How does a protein grip a surface that is part strand, part helix, and scattered with both kinds of charge? It has to pair with exposed backbone, cover aromatic side chains, and repay each polar group for the water it displaces. That is the problem posed by our target, a PGM1 C-terminal domain-containing protein from Actinomycetes, of which we may have just one domain.

The target sequence: MTVDGERFDVAERPDEPGTYDFTWVTGPNPGYGFTTRVHGADSLSTQQLEDSAREFLGQVDPGTGHIE

The starting binder, a nanobody: DVQLVESGGGLVQPGGSLRLSCAASGDITRLYRIGWYRQAPGKQRELVATITNSGMEIYADSVKGRFTISRDNAKNTVYLQMNSLRPEDTAVYYCNAVKDKGTSAGGGYWGQGTLVTVSS

Predicted starting complex, target first:
Amino acid sequence: MTVDGERFDVAERPDEPGTYDFTWVTGPNPGYGFTTRVHGADSLSTQQLEDSAREFLGQVDPGTGHIE
Amino acid sequence: DVQLVESGGGLVQPGGSLRLSCAASGDITRLYRIGWYRQAPGKQRELVATITNSGMEIYADSVKGRFTISRDNAKNTVYLQMNSLRPEDTAVYYCNAVKDKGTSAGGGYWGQGTLVTVSS
Repeated sequence: MTVDGERFDVAERPDEPGTYDFTWVTGPNPGYGFTTRVHGADSLSTQQLEDSAREFLGQVDPGTGHIE
Repeated sequence: DVQLVESGGGLVQPGGSLRLSCAASGDITRLYRIGWYRQAPGKQRELVATITNSGMEIYADSVKGRFTISRDNAKNTVYLQMNSLRPEDTAVYYCNAVKDKGTSAGGGYWGQGTLVTVSS
């Protein structure tokens, strides 16, 4: 999945429906990423997944991966 | 005009649990994102977990499966439940809030921090 020019590999946890692990493929640190969920949801829409990646990217510098 | 006050930090053994609280001075339903960041000695501040006004939770890889963020709008408070704590979780934990979508953490409001020490 590509969001704002960054690539993420997205996987839903098999044992936790509605929880998604994102690996930031284009990020500066191999294997680094984040996890997202919405309380009470058993799945996330494509838009919700894109929104979570945008939230993550808005909190880090895409060149360094650090909080601005 | 928003003030954030963290509490709940302390000394805990590895494998233990702590619950951090971030009390806001205003109506947290008017804030877009509230979350927790941490800074260990000699390191840069890093994301821990955030929650948006739509209930979207984001967790850094280093804490996934162990930490849970939640929000209580009636109490104007956001919580961080920390389980299975490790010495690597030792840091000052800061609460951060932003009013508007698209605002970086640096453009938001910060608390003073609460120290969490995980040591045997």

Nothing here rests on measurement: every structure and every effect on binding is a prediction. Numbering runs sequentially along each chain, without an antibody scheme. We compare each variant with the parent sequence, meaning the best design so far.

## S54Y and I58V

In the binder's CDR2, Ser54 grazes target Val38, while Ile58 packs against target Phe34, Ser52 and Glu55. Do S54Y and I58V together bring a gain, a loss or no change?

A large predicted loss, with no credible binding pose. One substitution adds bulk and the other removes it, and this pair cannot tell us which matters. We keep the parent sequence.

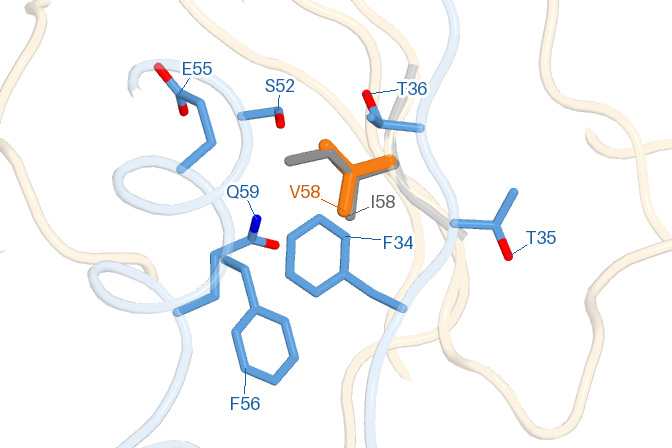
I58V near target Phe34, Ser52 and Glu55, with the old side chain gray, the new one orange and target residues blue. Throughout, dashed lines are the polar contacts of just the one model drawn; the discussion ignores those that don't recur across predictions.

## M56K and E57Y

Binder Met56 lies against Asp51, Ser52 and Glu55 of the target helix. Its neighbor Glu57 makes backbone hydrogen bonds with target Thr36 and Arg37, plus a salt bridge to that arginine. With M56K and E57Y, is binding tighter or looser?

Far looser, by prediction, and again no pose can be trusted. The pair puts charge in place of a hydrophobic contact and removes the acid facing Arg37; either could be costly.

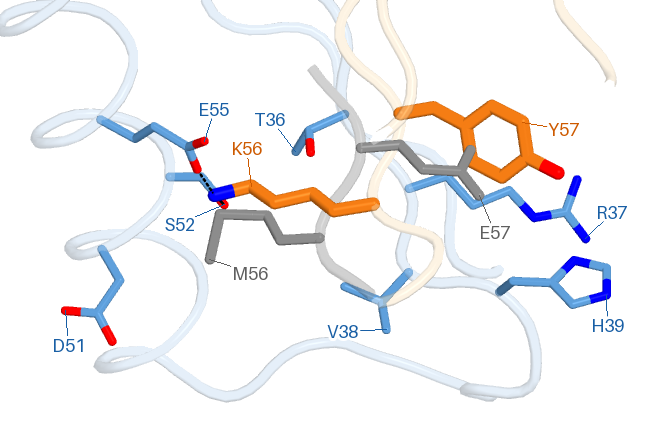
M56K and E57Y beside target Arg37, Asp51, Ser52 and Glu55.

## Y59D

Binder Tyr59, also in CDR2, pairs backbone to backbone with target Thr35. Does Y59D give the target a stronger partner?

No, the model gives it an equivalent one. Asp59 keeps the hydrogen bond, which needs no particular side chain, so the ring seems dispensable. A salt bridge appears between binder Lys64 and target Asp21 without evident benefit, and the parent sequence stands.

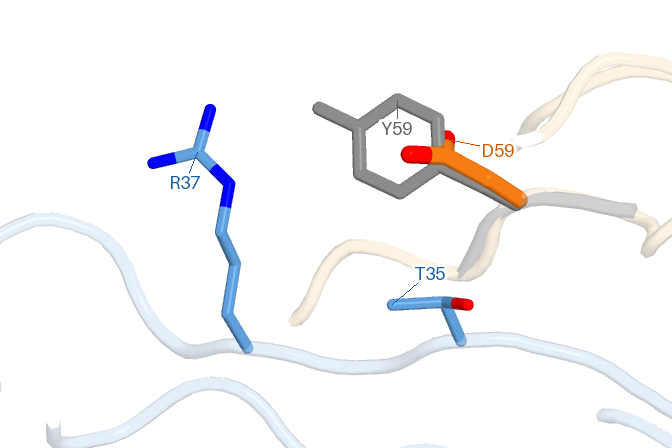
Y59D with target Thr35 and Arg37.

## Y32H and A105P

Tyr32 in the binder's CDR1 hydrogen-bonds to target Glu55 and packs against it. Ala105 in CDR3 only brushes target Ile67. Would you expect Y32H with A105P to destabilize the complex?

No, the complex is predicted to be more stable, and this becomes the parent sequence. His32 preserves both interactions with Glu55, while Pro105 rests on target Gln59 and Ile67. Proline may add hydrophobic contact and stiffen the loop, though we cannot divide the credit between the substitutions.

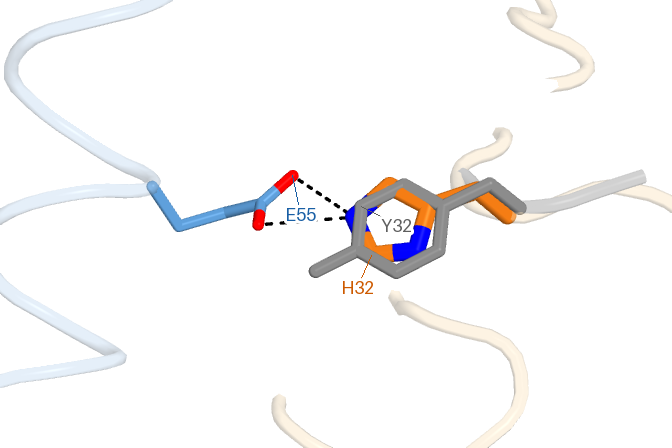
Y32H next to target Glu55.

## I58V

Binder Ile58 now contacts target Phe34, Ser52, Glu55 and Phe56. If we want tighter binding, is I58V alone worth making?

Probably not; predicted binding is about unchanged, so we keep isoleucine. Valine retains only the Phe34 contact, but hydrogen bonds from binder Asp61 to the backbone of target Gly33 and Phe34 may compensate. This tolerance casts suspicion on S54Y in the earlier pair, although the parent sequence differs.

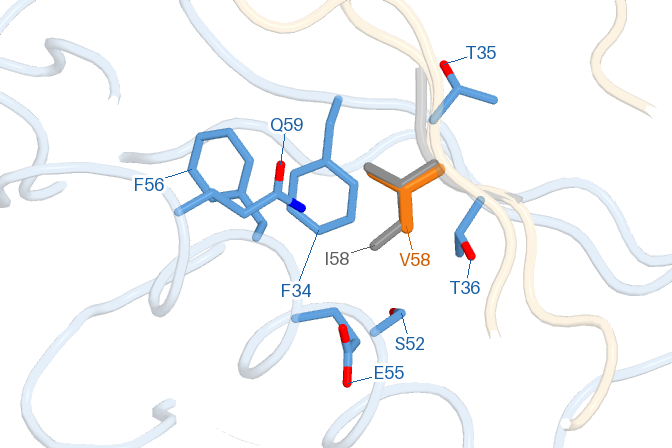
I58V among target Phe34, Ser52, Glu55 and Phe56.

## I58V and S104T

Binder Ile58 has those same partners, and Ser104 in CDR3 lightly touches target Gly58 and Glu68. Is a variant with I58V and S104T the better binder?

No, it is predicted to be far worse. Val58 again holds only Phe34, and Thr104 just grazes Gly58. Since I58V alone is neutral in this parent sequence, S104T is implicated, by itself or in combination. The contacts hardly explain so large a drop.

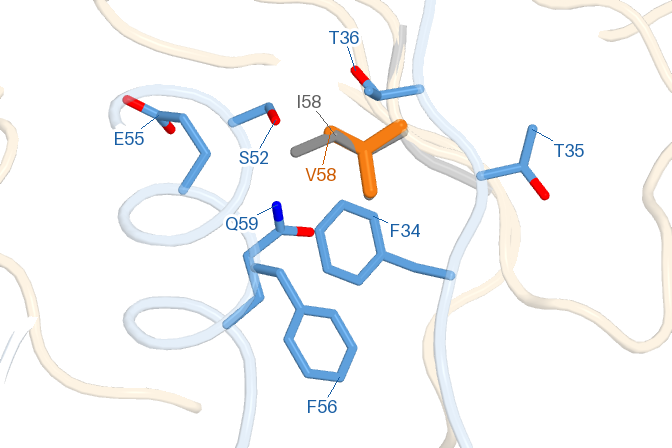
I58V with target Phe34, Ser52, Glu55 and Phe56 around it.

## T52P

Thr52 in the binder's CDR2 packs against target Glu55. What does T52P bring: gain, loss or no change?

A heavy predicted loss, leaving no reliable pose. Proline lacks a backbone NH and restricts the chain's angles, so it may distort the start of the CDR2 loop.

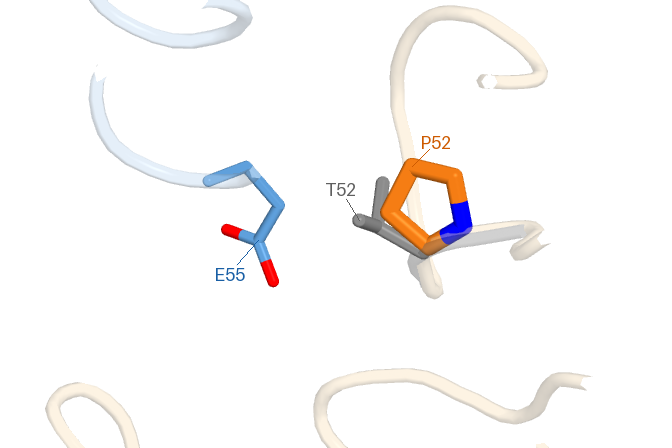
T52P laid onto the earlier design's pose, near target Glu55.

## T52K

Stay with binder Thr52 and its contact with the acidic target Glu55. Does T52K bind more tightly or more loosely?

More loosely, the model says, so threonine stays. Lys52 lies against Glu55 but forms no salt bridge. It may be too long to place its charge usefully, especially with binder Arg33 already pairing with that acid.

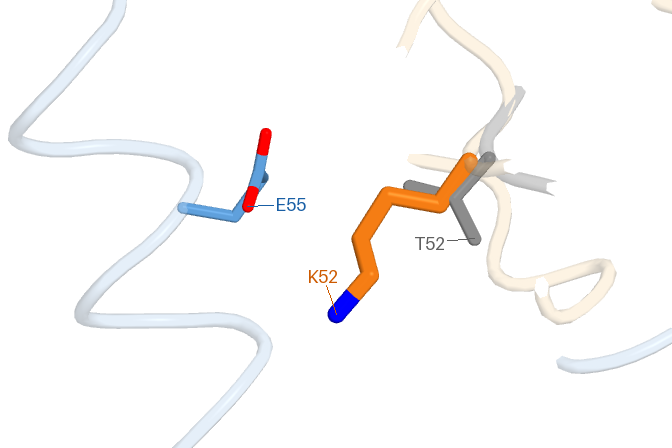
T52K alongside target Glu55.

## M56S and E57H

Binder Met56 covers target Asp51 and Ser52, and Glu57 holds target Thr36 and Arg37. Do M56S and E57H make a stronger partner?

No, a much weaker one is predicted, with no convincing pose. Serine offers little packing surface, and histidine cannot replace the negative charge. Either loss might be responsible.

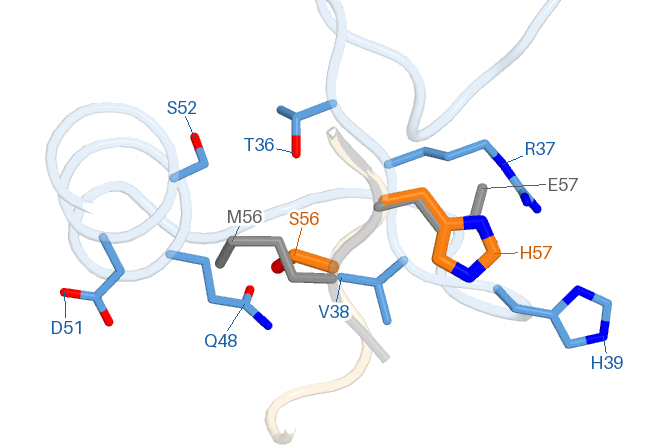
M56S and E57H laid onto the earlier design's pose, near target Arg37, Asp51 and Ser52.

## M56I and Y59D

Binder Met56 still sits on target Asp51 and Ser52, and Tyr59 pairs with the backbone of target Thr35. Should M56I with Y59D destabilize the complex?

No, computed stability improves, and we carry both forward. Ile56 keeps the helix contacts with a less flexible side chain. Asp59 keeps the backbone bond and now forms a salt bridge with target Arg37. Y59D alone is neutral in the starting design, but makes no such bridge there, so either substitution may contribute.

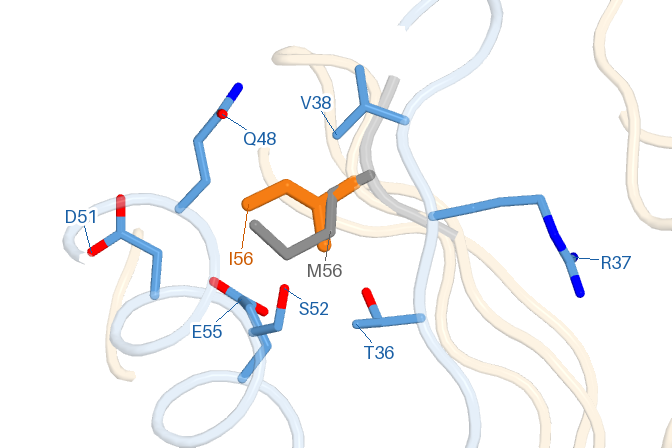
M56I near target Asp51, Ser52 and Glu55.

## T52N

Binder Thr52 touches target Glu55 without hydrogen-bonding to it. Is T52N worth synthesizing for tighter binding?

Yes, the prediction favors it, and it joins the parent sequence. Asn52 keeps the packing and adds a hydrogen bond to Glu55. A short amide apparently places a donor where neither threonine nor lysine does.

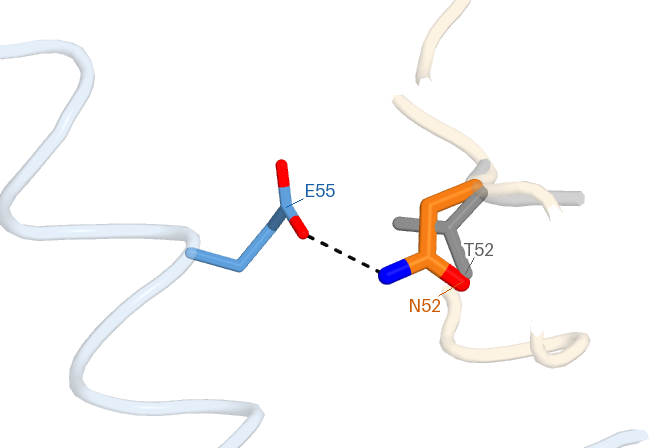
T52N facing target Glu55.

## T50I

Thr50, in the binder's CDR2, now makes only glancing contact with target Gln59. Does T50I give the better binder?

Yes, it is predicted better and becomes the parent sequence. Ile50 itself only skims target Glu55 and Gln59, but binder Tyr37 gains packing on Gln59, and binder Ile58 on target Ser52. The benefit may be indirect, with the larger hydrophobic group settling its neighbors.

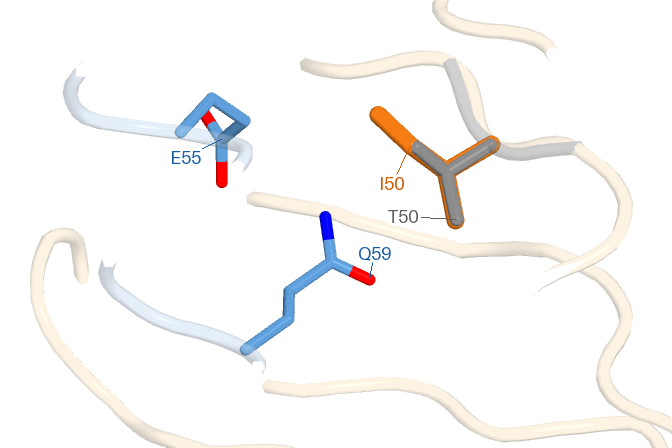
T50I with target Glu55 and Gln59.

## D59R

Binder Asp59 has its backbone bond to target Thr35 and its salt bridge to target Arg37. Reverse the charge with D59R: gain, loss or no change?

A predicted loss, so aspartate remains. The backbone bond survives, but the salt bridge goes and Arg59 approaches target Arg13. Tyrosine and aspartate are both accepted here, which points to positive charge as the trouble.

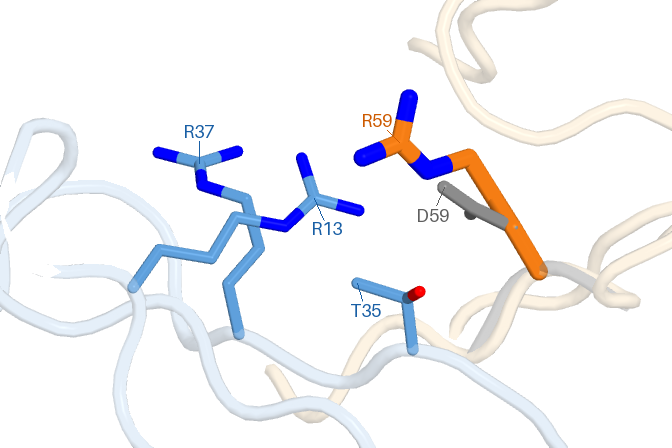
D59R near target Arg13, Thr35 and Arg37.

## I56Y

Binder Ile56 packs on target Asp51 and Ser52. Does I56Y tighten or loosen the grip?

It loosens it greatly in the model, and we keep isoleucine. Yet Tyr56 touches target Val38, Gln48 and Asp51, and even hydrogen-bonds to Asp51. It gives up Ser52, while binder Tyr37 loses its packing on target Gln59. Perhaps the ring's bulk disturbs the wider fit; more contacts need not mean a better interface.

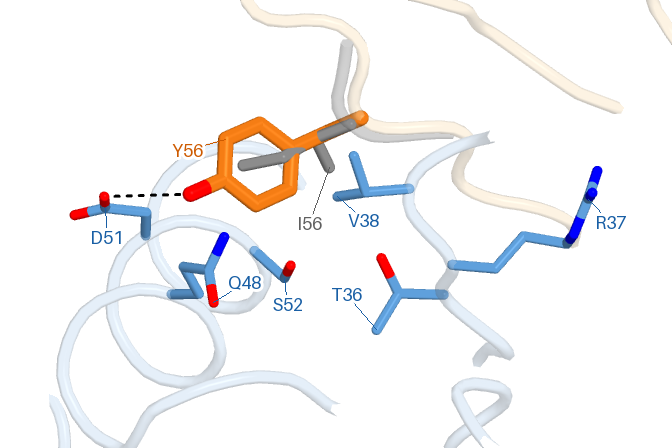
I56Y among target Val38, Gln48, Asp51 and Ser52.

## E57S and S104T

Binder Glu57 bonds to target Thr36 and Arg37, and Ser104 now packs on target Glu68. Do E57S and S104T offer the target a stronger partner?

No, a far weaker one by prediction, without a dependable pose. Every variant replacing Glu57 fares this way, suggesting its salt bridge matters. But each carries another substitution, and S104T is already suspect.

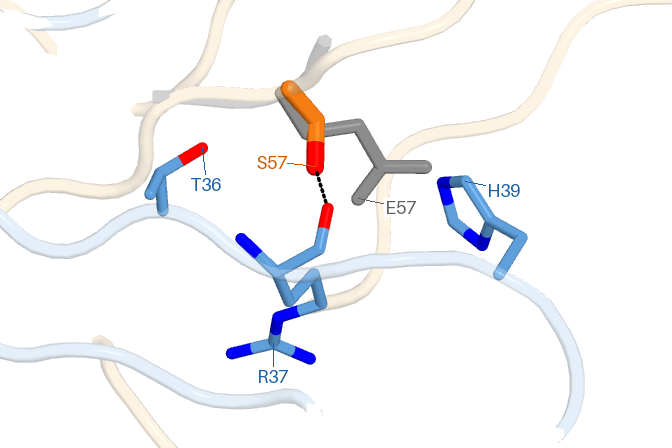
E57S beside target Thr36, Arg37 and His39.

## S104R and G106K

In the binder's CDR3, Ser104 touches target Glu68, and Gly106 pairs with that residue's backbone. Would you expect S104R with G106K to destabilize the complex?

No, predicted stability is about the same, and the parent sequence stays. Both residues pack on Glu68, the backbone pairing persists, and Arg104 hydrogen-bonds to the backbone of target Val60. Neither forms a salt bridge. Since arginine fits, any difficulty with threonine at 104 may reflect its branched shape.

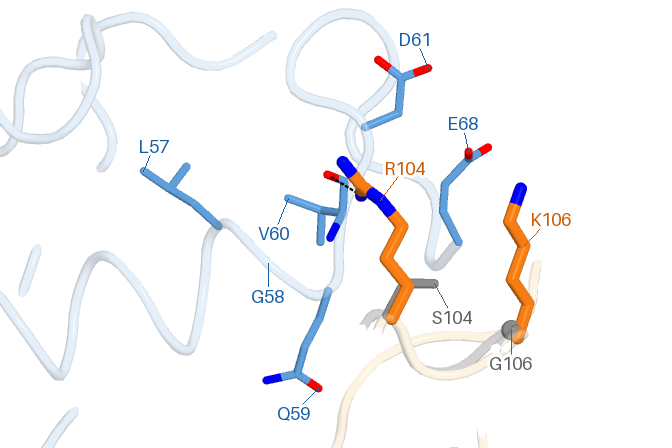
S104R and G106K near target Val60 and Glu68.

## P105K

Binder Pro105 rests on target Gln59 and Ile67. Is P105K worth making for tighter binding?

No, it is expected to bind far worse. Lys105 touches target Gln59, Val60, Asp61 and Glu68 and hydrogen-bonds to the Val60 backbone, but leaves Ile67. Binder Ser104 and Gly106 both lose their hold on Glu68, suggesting that a compact residue here keeps CDR3 seated.

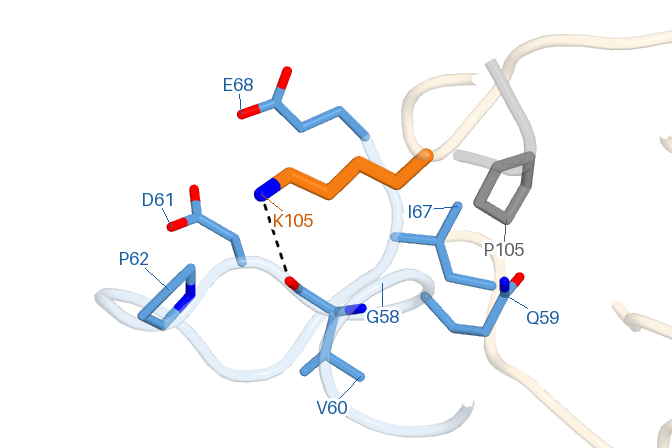
P105K with target Gln59, Val60, Asp61, Ile67 and Glu68.

## What the target asks for

The best design carries Y32H, T50I, T52N, M56I, Y59D and A105P. It is predicted to bind far better than the start, with a confidently modelled interface.

Its sequence: DVQLVESGGGLVQPGGSLRLSCAASGDITRLHRIGWYRQAPGKQRELVAIINNSGIEIDADSVKGRFTISRDNAKNTVYLQMNSLRPEDTAVYYCNAVKDKGTSPGGGYWGQGTLVTVSS

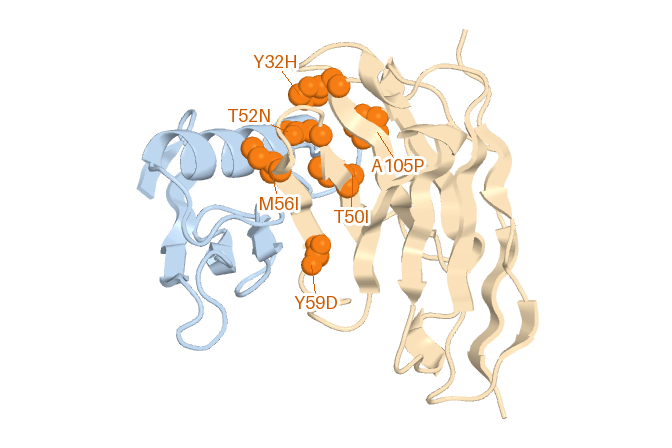
The final complex, target pale blue and binder pale orange, with side chains that differ from the start as orange spheres.

So what do the predictions favor? Along the target strand, they favor backbone pairing from binder positions 57 and 59, with acids facing Arg37. Around target Glu55, they favor binder Arg33's salt bridge and hydrogen bonds from His32 and a short amide at 52. Binder positions 50, 56 and 58 suit aliphatic side chains, while Pro105 covers target Ile67 and leaves Gly106 paired with Glu68. The binder's framework residues Tyr37, Leu47 and Asp61 engage target Gln59, Phe56 and Gly33 respectively, though no variant tests them.

The predictions argue against proline or lysine at binder position 52, tyrosine at 56, arginine at 59 and lysine at 105. Less certainly, they discourage tyrosine at 54, threonine at 104 and replacing Glu57. Even on this acid-rich surface, no added positive charge brings a predicted gain.